Designing a minibinder against a cnidarian thioredoxin domain protein

The target is a thioredoxin domain-containing protein from Cnidaria, and the binder is a minibinder of 64 residues.

Target sequence: MAFRLISHHRTMFSPMITAARRMLTIDITSPQEFDEKVLKSEVPVIIDFHATWCGPCKQMDPTLKSVIQNYEGKINLVKVDVDELQDLAMEYDVMSIPYLVGLNKGKIVQTAVGAKPQDQIIQFVDDVLAASQS

Starting binder sequence: SRLRREIAKHLRKMARFREARIRLIREQNGGEEAKEAIAYFERKFAETKKRFLKEAEKALKEAQ

Here is the predicted structure of the unmutated complex.
């Protein structure tokens, strides 16, 4: 009885630990959230424009999240589903996905079209950070 | 009027956006998966266009 309850508690991992890992990646669900998390961000932001039907987006996602995690909050990753936030996708002229947009203080500083391997994602992040320091 | 021209310009942008997105879905997906993705996109696009048209109608009335 006690071992099963303890084992059950371990299987039901803490929501706080799960929430902390997901806070490194923010799914934007409204224009207001975009204003708060992207336009008013105190650090540079990378927007990943994606959709559920986009195979290359899904394949790149784990690598993109892993790379951003190594920057320890110096740059934030947000995700925008182009089917859910169509006005935003039109505003950024998103015609092909995945599409990465690097912003600093609400201004675009770098973009990248198409799925990228890890080394090119790292270079993109470094370029965004370098352009944001001037 | 200038307002009517801006509304027409935005509708043309929405039409180009729709065409580009449908093409992209077909390029990345097989026949049945593409049909499902296009159907979902079209429903969301119709909602987006309806909201824009409602706001455009309001703006035209307020400009009278």

The structures here are modelled, and every effect on binding is a computed judgement of the interface, not a laboratory measurement.

The first variant places tyrosine in place of Lys44, in the binder's second helix. This mutation is expected to reduce affinity sharply, so the starting design stays the incumbent. Lys44 lies against the target's Glu84 and forms a salt bridge with it. With tyrosine, the model no longer settles on a trustworthy arrangement, so the new contacts cannot be read. A likely reason for the drop is charge: tyrosine has no positive charge to offer the acidic Glu84.

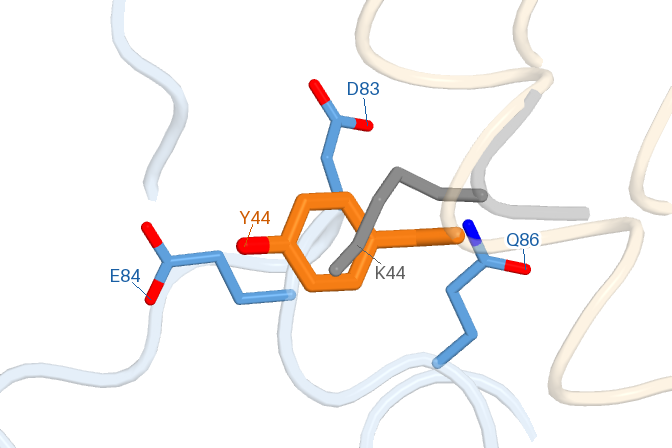
Tyrosine in place of Lys44, near the target's Asp83, Glu84 and Gln86, with the old side chain in gray, the new one in orange and the target's residues in blue. In every panel, a dashed line is a polar contact in that particular model; the text follows the consensus of the predictions, so the two can differ.

Next comes threonine in place of Leu24, in the binder's first helix. The predicted effect is positive, and this variant becomes the incumbent. Leu24 packs against the target's Trp53 and Ser96. Thr24 keeps the tryptophan contact, gives up the serine, and hydrogen-bonds to the backbone of the target's Met95. Nearby, the binder's Lys13 gains a salt bridge with Asp93, Ala20 reaches Met95 and Gln28 reaches Pro56. The gain may come from the new hydrogen bond or from these neighbours; the contacts do not separate them.

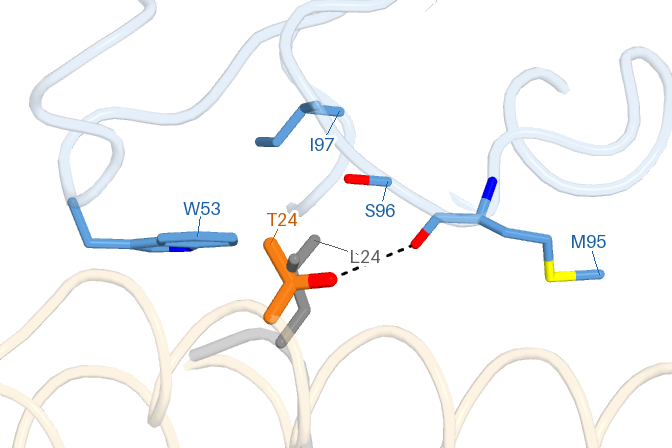
Threonine in place of Leu24, near the target's Trp53, Met95, Ser96 and Ile97.

The following variant has histidine in place of Phe45, in the second helix. It is expected to reduce affinity, and the incumbent stands. Phe45 holds the target's Gln86 through a hydrogen bond from its own backbone; His45 makes one with its side chain instead. Meanwhile the binder's Thr48, one turn further along, loses both its hydrogen bond to Gln86 and its packing there. That loss is a plausible cause, since the histidine itself keeps a polar link to the same glutamine.

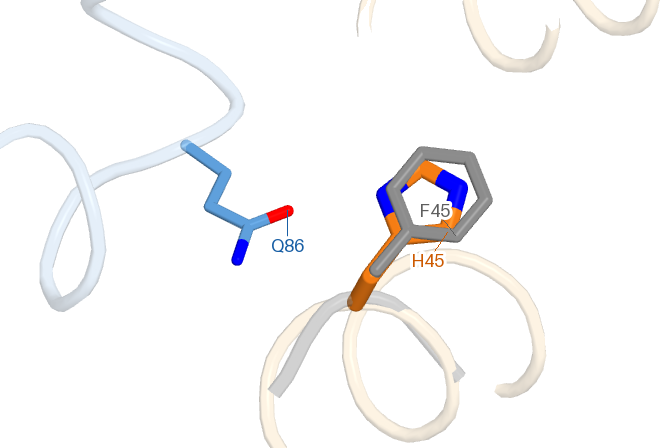
Histidine in place of Phe45, near the target's Gln86.

Arginine in place of His10, near the start of the first helix, is the next mutation. Predicted affinity is essentially unchanged, so the incumbent is kept. His10 has no lasting contact with the target, while Arg10 forms a salt bridge with the target's Asp87. The pairing of opposite charges makes sense, yet by itself it brings no predicted benefit. One possible reason is that a charged pair at a surface gives up favourable contact with water when it forms.

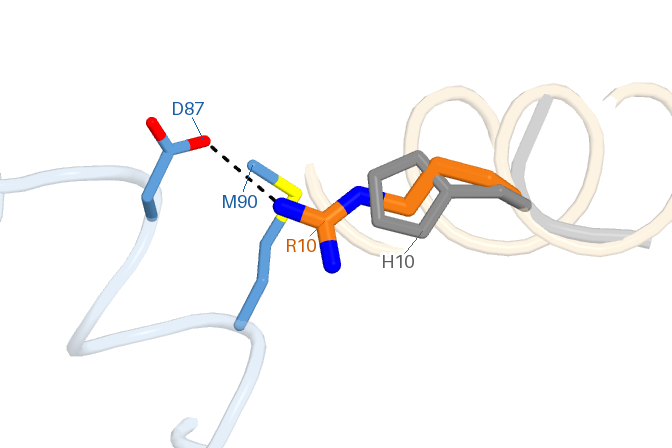
Arginine in place of His10, near the target's Asp87 and Met90.

Now the loop between the helices: phenylalanine in place of Asn29. The predicted effect is strongly negative, and the mutation is dropped. Asn29 uses its side chain to hydrogen-bond to the backbone of the target's Trp53. Phe29 packs on that tryptophan but cannot make the hydrogen bond. Elsewhere, the binder's Lys13 loses its salt bridge with Asp93 and Arg21 loses its packing on Val82, though Arg21 gains a hydrogen bond to the backbone of Met95. These changes point the right way, but do not fully account for so large a drop.

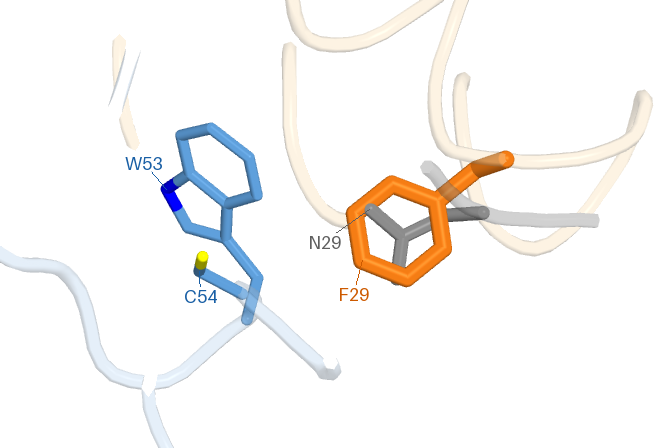
Phenylalanine in place of Asn29, near the target's Trp53 and Cys54.

Four mutations arrive together in the next variant: serine in place of Thr24, phenylalanine in place of Tyr40, lysine in place of Phe41 and leucine in place of Phe45. Together they are expected to reduce affinity severely, and the incumbent remains. Before the change, Thr24 touches Trp53 and the backbone of Met95, Tyr40 packs on Asp83 and Glu84 and hydrogen-bonds to Glu84, Phe41 only grazes Asp83 and Gln86, and Phe45 bonds to Gln86 through its backbone. Afterwards the model offers no dependable placement, so the blame cannot be assigned to any one of the four.

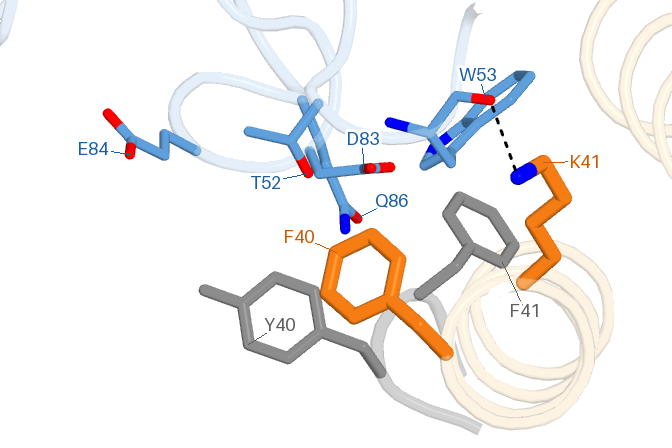
Phenylalanine in place of Tyr40 and lysine in place of Phe41, near the target's Thr52, Trp53, Asp83, Glu84 and Gln86.

Arginine in place of Lys13, in the first helix, swaps one positive side chain for another. No real change in affinity is predicted, and the incumbent keeps its lysine. Lys13 packs on the target's Met90, hydrogen-bonds to that residue's backbone and forms a salt bridge with Asp93. Arg13 has only marginal contact with both. The contacts would suggest a loss, so they do not explain the even result; the shared positive charge may help.

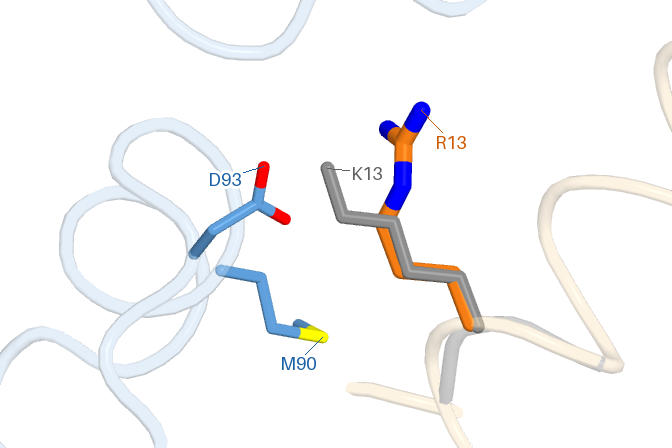
Arginine in place of Lys13, near the target's Met90 and Asp93, with the old binder laid onto the new pose.

Arginine in place of Thr48, toward the end of the second helix, is tried next. It is expected to reduce affinity by a wide margin, and is not carried forward. Thr48 both packs on and hydrogen-bonds to the target's Gln86. Arg48 keeps the packing, loses the hydrogen bond and gains a salt bridge with Asp87. At the same time Lys13 loses its salt bridge with Asp93, and Lys44 its packing on Glu84. The new charge pairing apparently does not make up for what this longer side chain displaces.

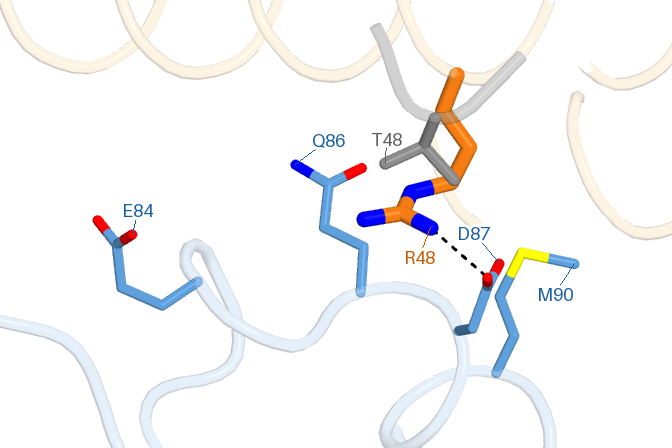
Arginine in place of Thr48, near the target's Glu84, Gln86, Asp87 and Met90.

The loop position returns with leucine in place of Asn29. Again the predicted effect is strongly negative, and asparagine stays. Leu29 packs on the target's Trp53, but the hydrogen bond to that residue's backbone is gone, and no other contact changes. Exchanging a polar side chain for a greasy one may cost more here than the added packing returns, though the contacts alone do not show why the cost is so high.

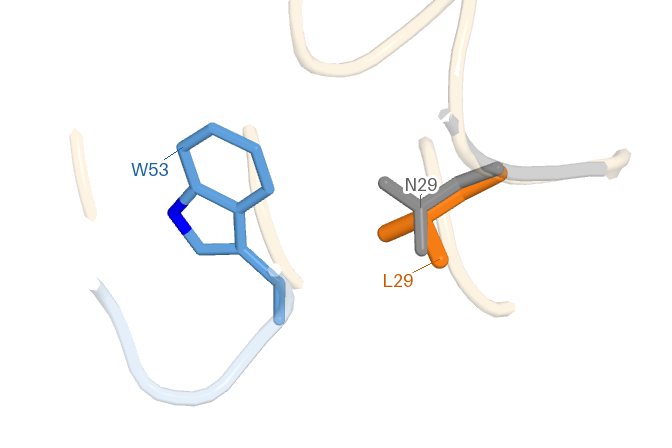
Leucine in place of Asn29, near the target's Trp53.

In the second helix, isoleucine takes the place of Phe41. This mutation is expected to enhance affinity, and the variant becomes the new incumbent. Phe41 makes only marginal contact with the target's Asp83 and Gln86, whereas Ile41 packs on Trp53. The binder's Phe17 also shifts, leaving Gln86 and Ala89 for Asp93, Val94 and Met95, and Lys13 loses its salt bridge with Asp93. The likeliest source of the gain is the new contact between two nonpolar side chains, isoleucine and the large tryptophan.

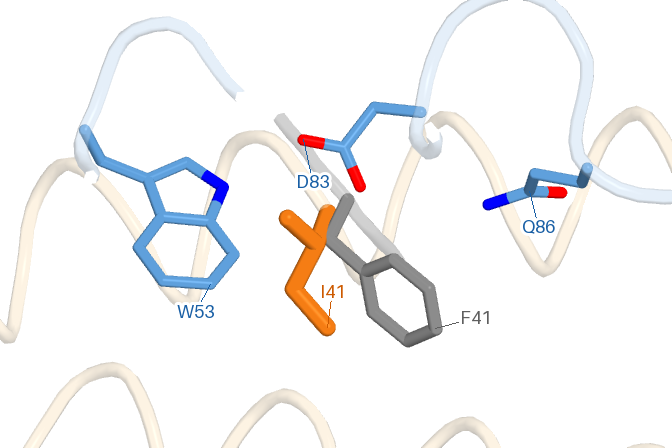
Isoleucine in place of Phe41, near the target's Trp53, Asp83 and Gln86.

On this new incumbent, methionine is placed at the loop in place of Asn29. The predicted effect is close to nil, so the incumbent is unchanged. Met29 trades the hydrogen bond to the backbone of Trp53 for packing on that residue, much as phenylalanine and leucine do. Here, though, the binder's Tyr40 also comes to rest on Trp53, while Arg21 loses a hydrogen bond to the backbone of Met95. Losing the asparagine's hydrogen bond is therefore not always costly, perhaps because methionine is more flexible than the other two.

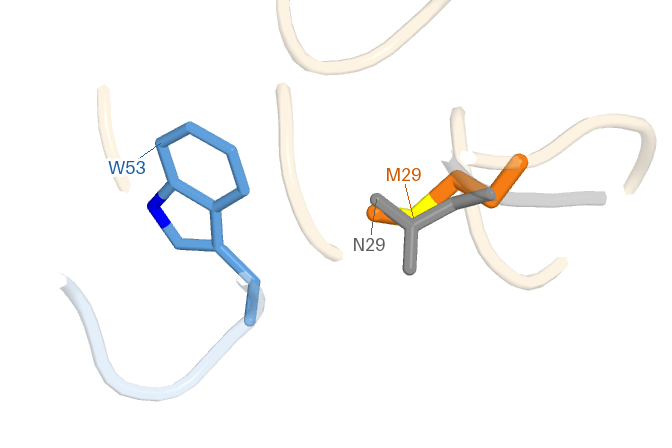
Methionine in place of Asn29, near the target's Trp53.

Asparagine in place of Thr24 follows, in the first helix. Affinity is predicted to stay about where it is, and threonine is retained. In the current incumbent Thr24 simply packs on the target's Trp53. Asn24 does that too, adds Ser96 and hydrogen-bonds to the backbone of Ile97. Gln28 gains contact with Cys54, but Arg21 loses its hydrogen bond to the backbone of Met95. Gains and losses of similar kind may roughly cancel.

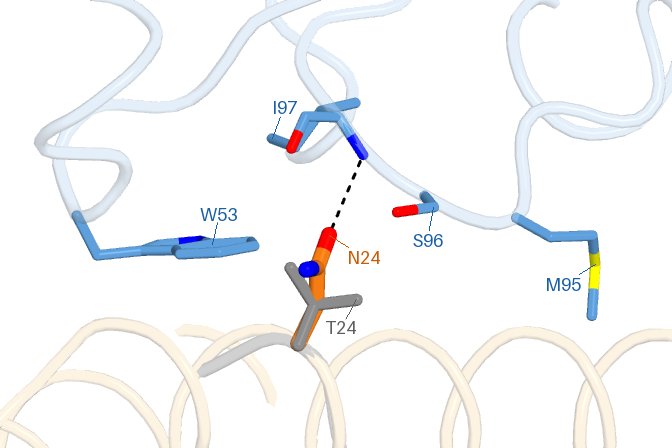
Asparagine in place of Thr24, near the target's Trp53, Met95, Ser96 and Ile97.

Another combined variant has methionine in place of Arg21, alanine in place of Gln28, alanine in place of Asn29 and leucine in place of Thr48. It is expected to reduce affinity, and none of the four is kept. Met21 still packs on Trp53 and now on Met95, but the arginine's hydrogen bonds to the backbones of Val94 and Met95 are gone. Ala28 loses the glutamine's hydrogen bond to the backbone of Ile97, Ala29 loses contact altogether, and Leu48 keeps only the packing on Gln86. Several polar links vanish at once, a reasonable explanation for the group but not a verdict on any member.

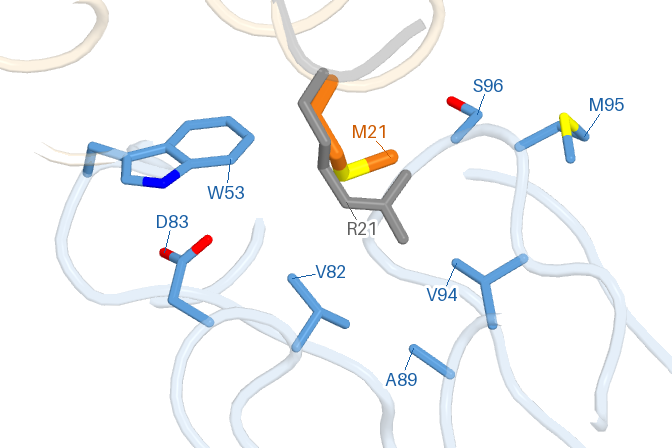
Methionine in place of Arg21, near the target's Trp53, Val82, Asp83, Ala89, Val94, Met95 and Ser96.

Threonine in place of Ile25, in the first helix, comes next. The predicted effect is negative, and isoleucine stays. Ile25 packs on the target's Trp53; Thr25 has no lasting contact. Arg21 also comes away from Trp53, and Ala20 from Met95, while Lys13 regains its salt bridge with Asp93 and Phe17 returns to Gln86 and Ala89. The simplest reading is that the smaller, more polar threonine gives up useful nonpolar contact with the tryptophan.

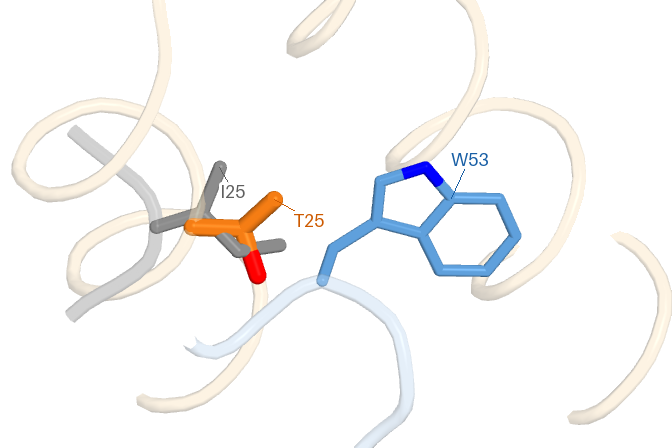
Threonine in place of Ile25, near the target's Trp53.

Leucine in place of Arg16, also in the first helix, is then tested. No meaningful change in affinity is predicted, and the incumbent stays. Both side chains only just reach the target's Met95, so there is little here to win or lose. The one other difference is that Tyr40 gains packing on Trp53.

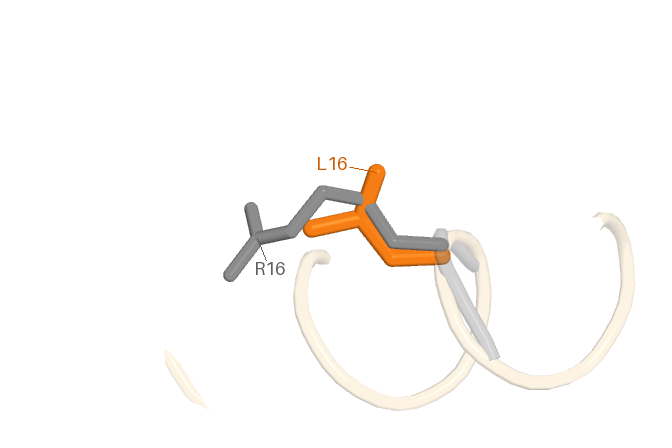
Leucine in place of Arg16, with no target residue close enough to be drawn.

Proline in place of Met14 changes the middle of the first helix. It is expected to reduce affinity drastically, and is rejected. Pro14 still packs on the target's Met90, as Met14 does, so the direct contact does not explain the fall. Phe17 moves off Asp93, Val94 and Met95 and onto Val82, Gln86 and Ala89. The probable reason lies in the binder itself: proline fits poorly inside a helix.

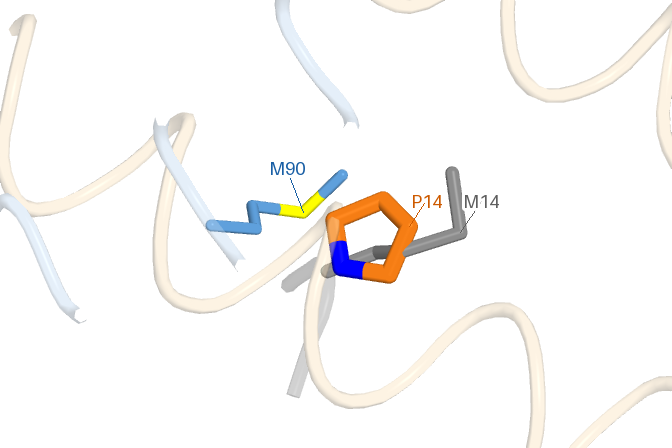
Proline in place of Met14, near the target's Met90.

Position 24 is revisited with valine in place of Thr24. The predicted effect is again negligible, and the incumbent does not change. Val24 packs on the target's Trp53 and also on Ser96, while Arg21 loses its hydrogen bond to the backbone of Met95. Valine and threonine are similar in size, which may be why the swap matters so little.

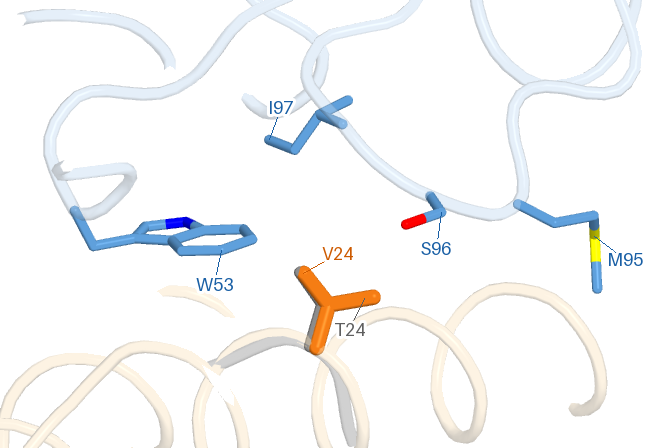
Valine in place of Thr24, near the target's Trp53, Met95, Ser96 and Ile97.

A further variant combines arginine in place of His10, methionine in place of Arg21, histidine in place of Phe45 and valine in place of Thr48. Together they are expected to enhance affinity, and this variant becomes the incumbent. Arg10 forms a salt bridge with the target's Asp87 and packs on Met90. Met21 gives up the arginine's backbone hydrogen bonds but packs on Trp53, Met95 and Ser96. His45 and Val48 both pack on Gln86, and Phe17 settles on Val82, Gln86 and Ala89. Added charge pairing and nonpolar contact may both contribute, but the shares cannot be separated.

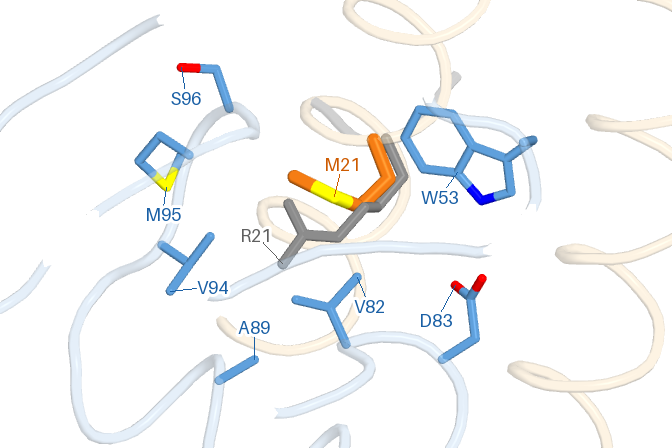
Methionine in place of Arg21, near the target's Trp53, Val82, Asp83, Ala89, Val94, Met95 and Ser96.

Arginine in place of Lys44 returns to the second helix. Affinity is predicted to hold steady, and lysine is kept. Both residues form a salt bridge with the target's Glu84, and both hydrogen-bond to Gln86 through their own backbone. Keeping the positive charge appears to be what matters.

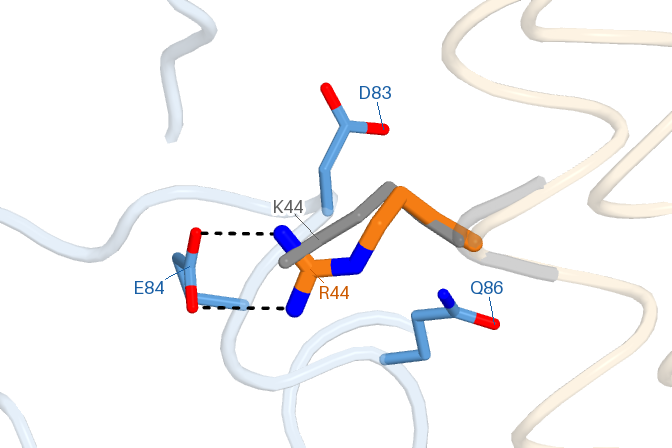
Arginine in place of Lys44, near the target's Asp83, Glu84 and Gln86.

The overall best is therefore the variant that combines Arg10, Met21, His45 and Val48 with the earlier Thr24 and Ile41. Its predicted affinity is far better than that of the starting design.

Final binder sequence: SRLRREIAKRLRKMARFREAMIRTIREQNGGEEAKEAIAYIERKHAEVKKRFLKEAEKALKEAQ

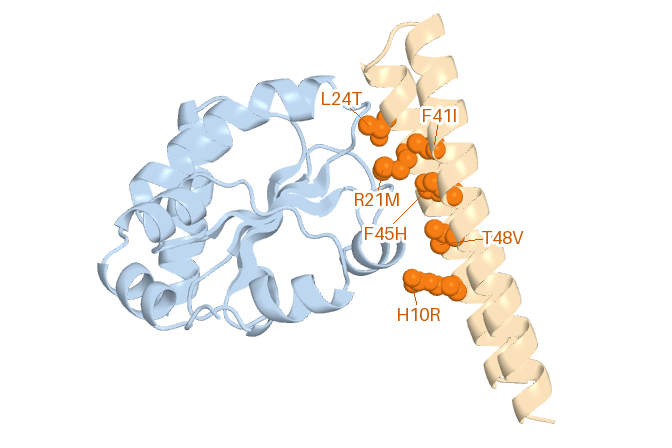
The whole final complex, with the target in pale blue, the binder in pale orange and the side chains that differ from the start as orange spheres.

What the predictions favor is a binder that surrounds the target's Trp53 with mostly nonpolar side chains. In the final design Met21, Thr24, Ile25, Ala37, Tyr40 and Ile41 all touch it. Isoleucine suits positions 25 and 41, while position 24 accepts threonine, asparagine or valine about equally. A second nonpolar patch, around the target's Met90, is covered by Met14 and Phe17, with Arg10 and Lys13 alongside.

Around this core, the target's acidic residues call for positive charge. Position 44 should carry lysine or arginine to meet Glu84. Arginine at position 10 can pair with Asp87, though it shows no benefit alone. Charge is no cure-all: arginine at position 48 pairs with Asp87 too, and is predicted to do great harm. Valine there belongs to a successful group, as do Met21 and His45, but histidine at 45 looks unfavorable when tried alone in an earlier background, so these choices are best treated as a set.

In the loop, asparagine at position 29 is the safe choice; methionine is tolerated in one background, while phenylalanine and leucine are predicted to be costly in another. Finally, avoid proline within the first helix, where it is expected to undo binding even though its own contact survives.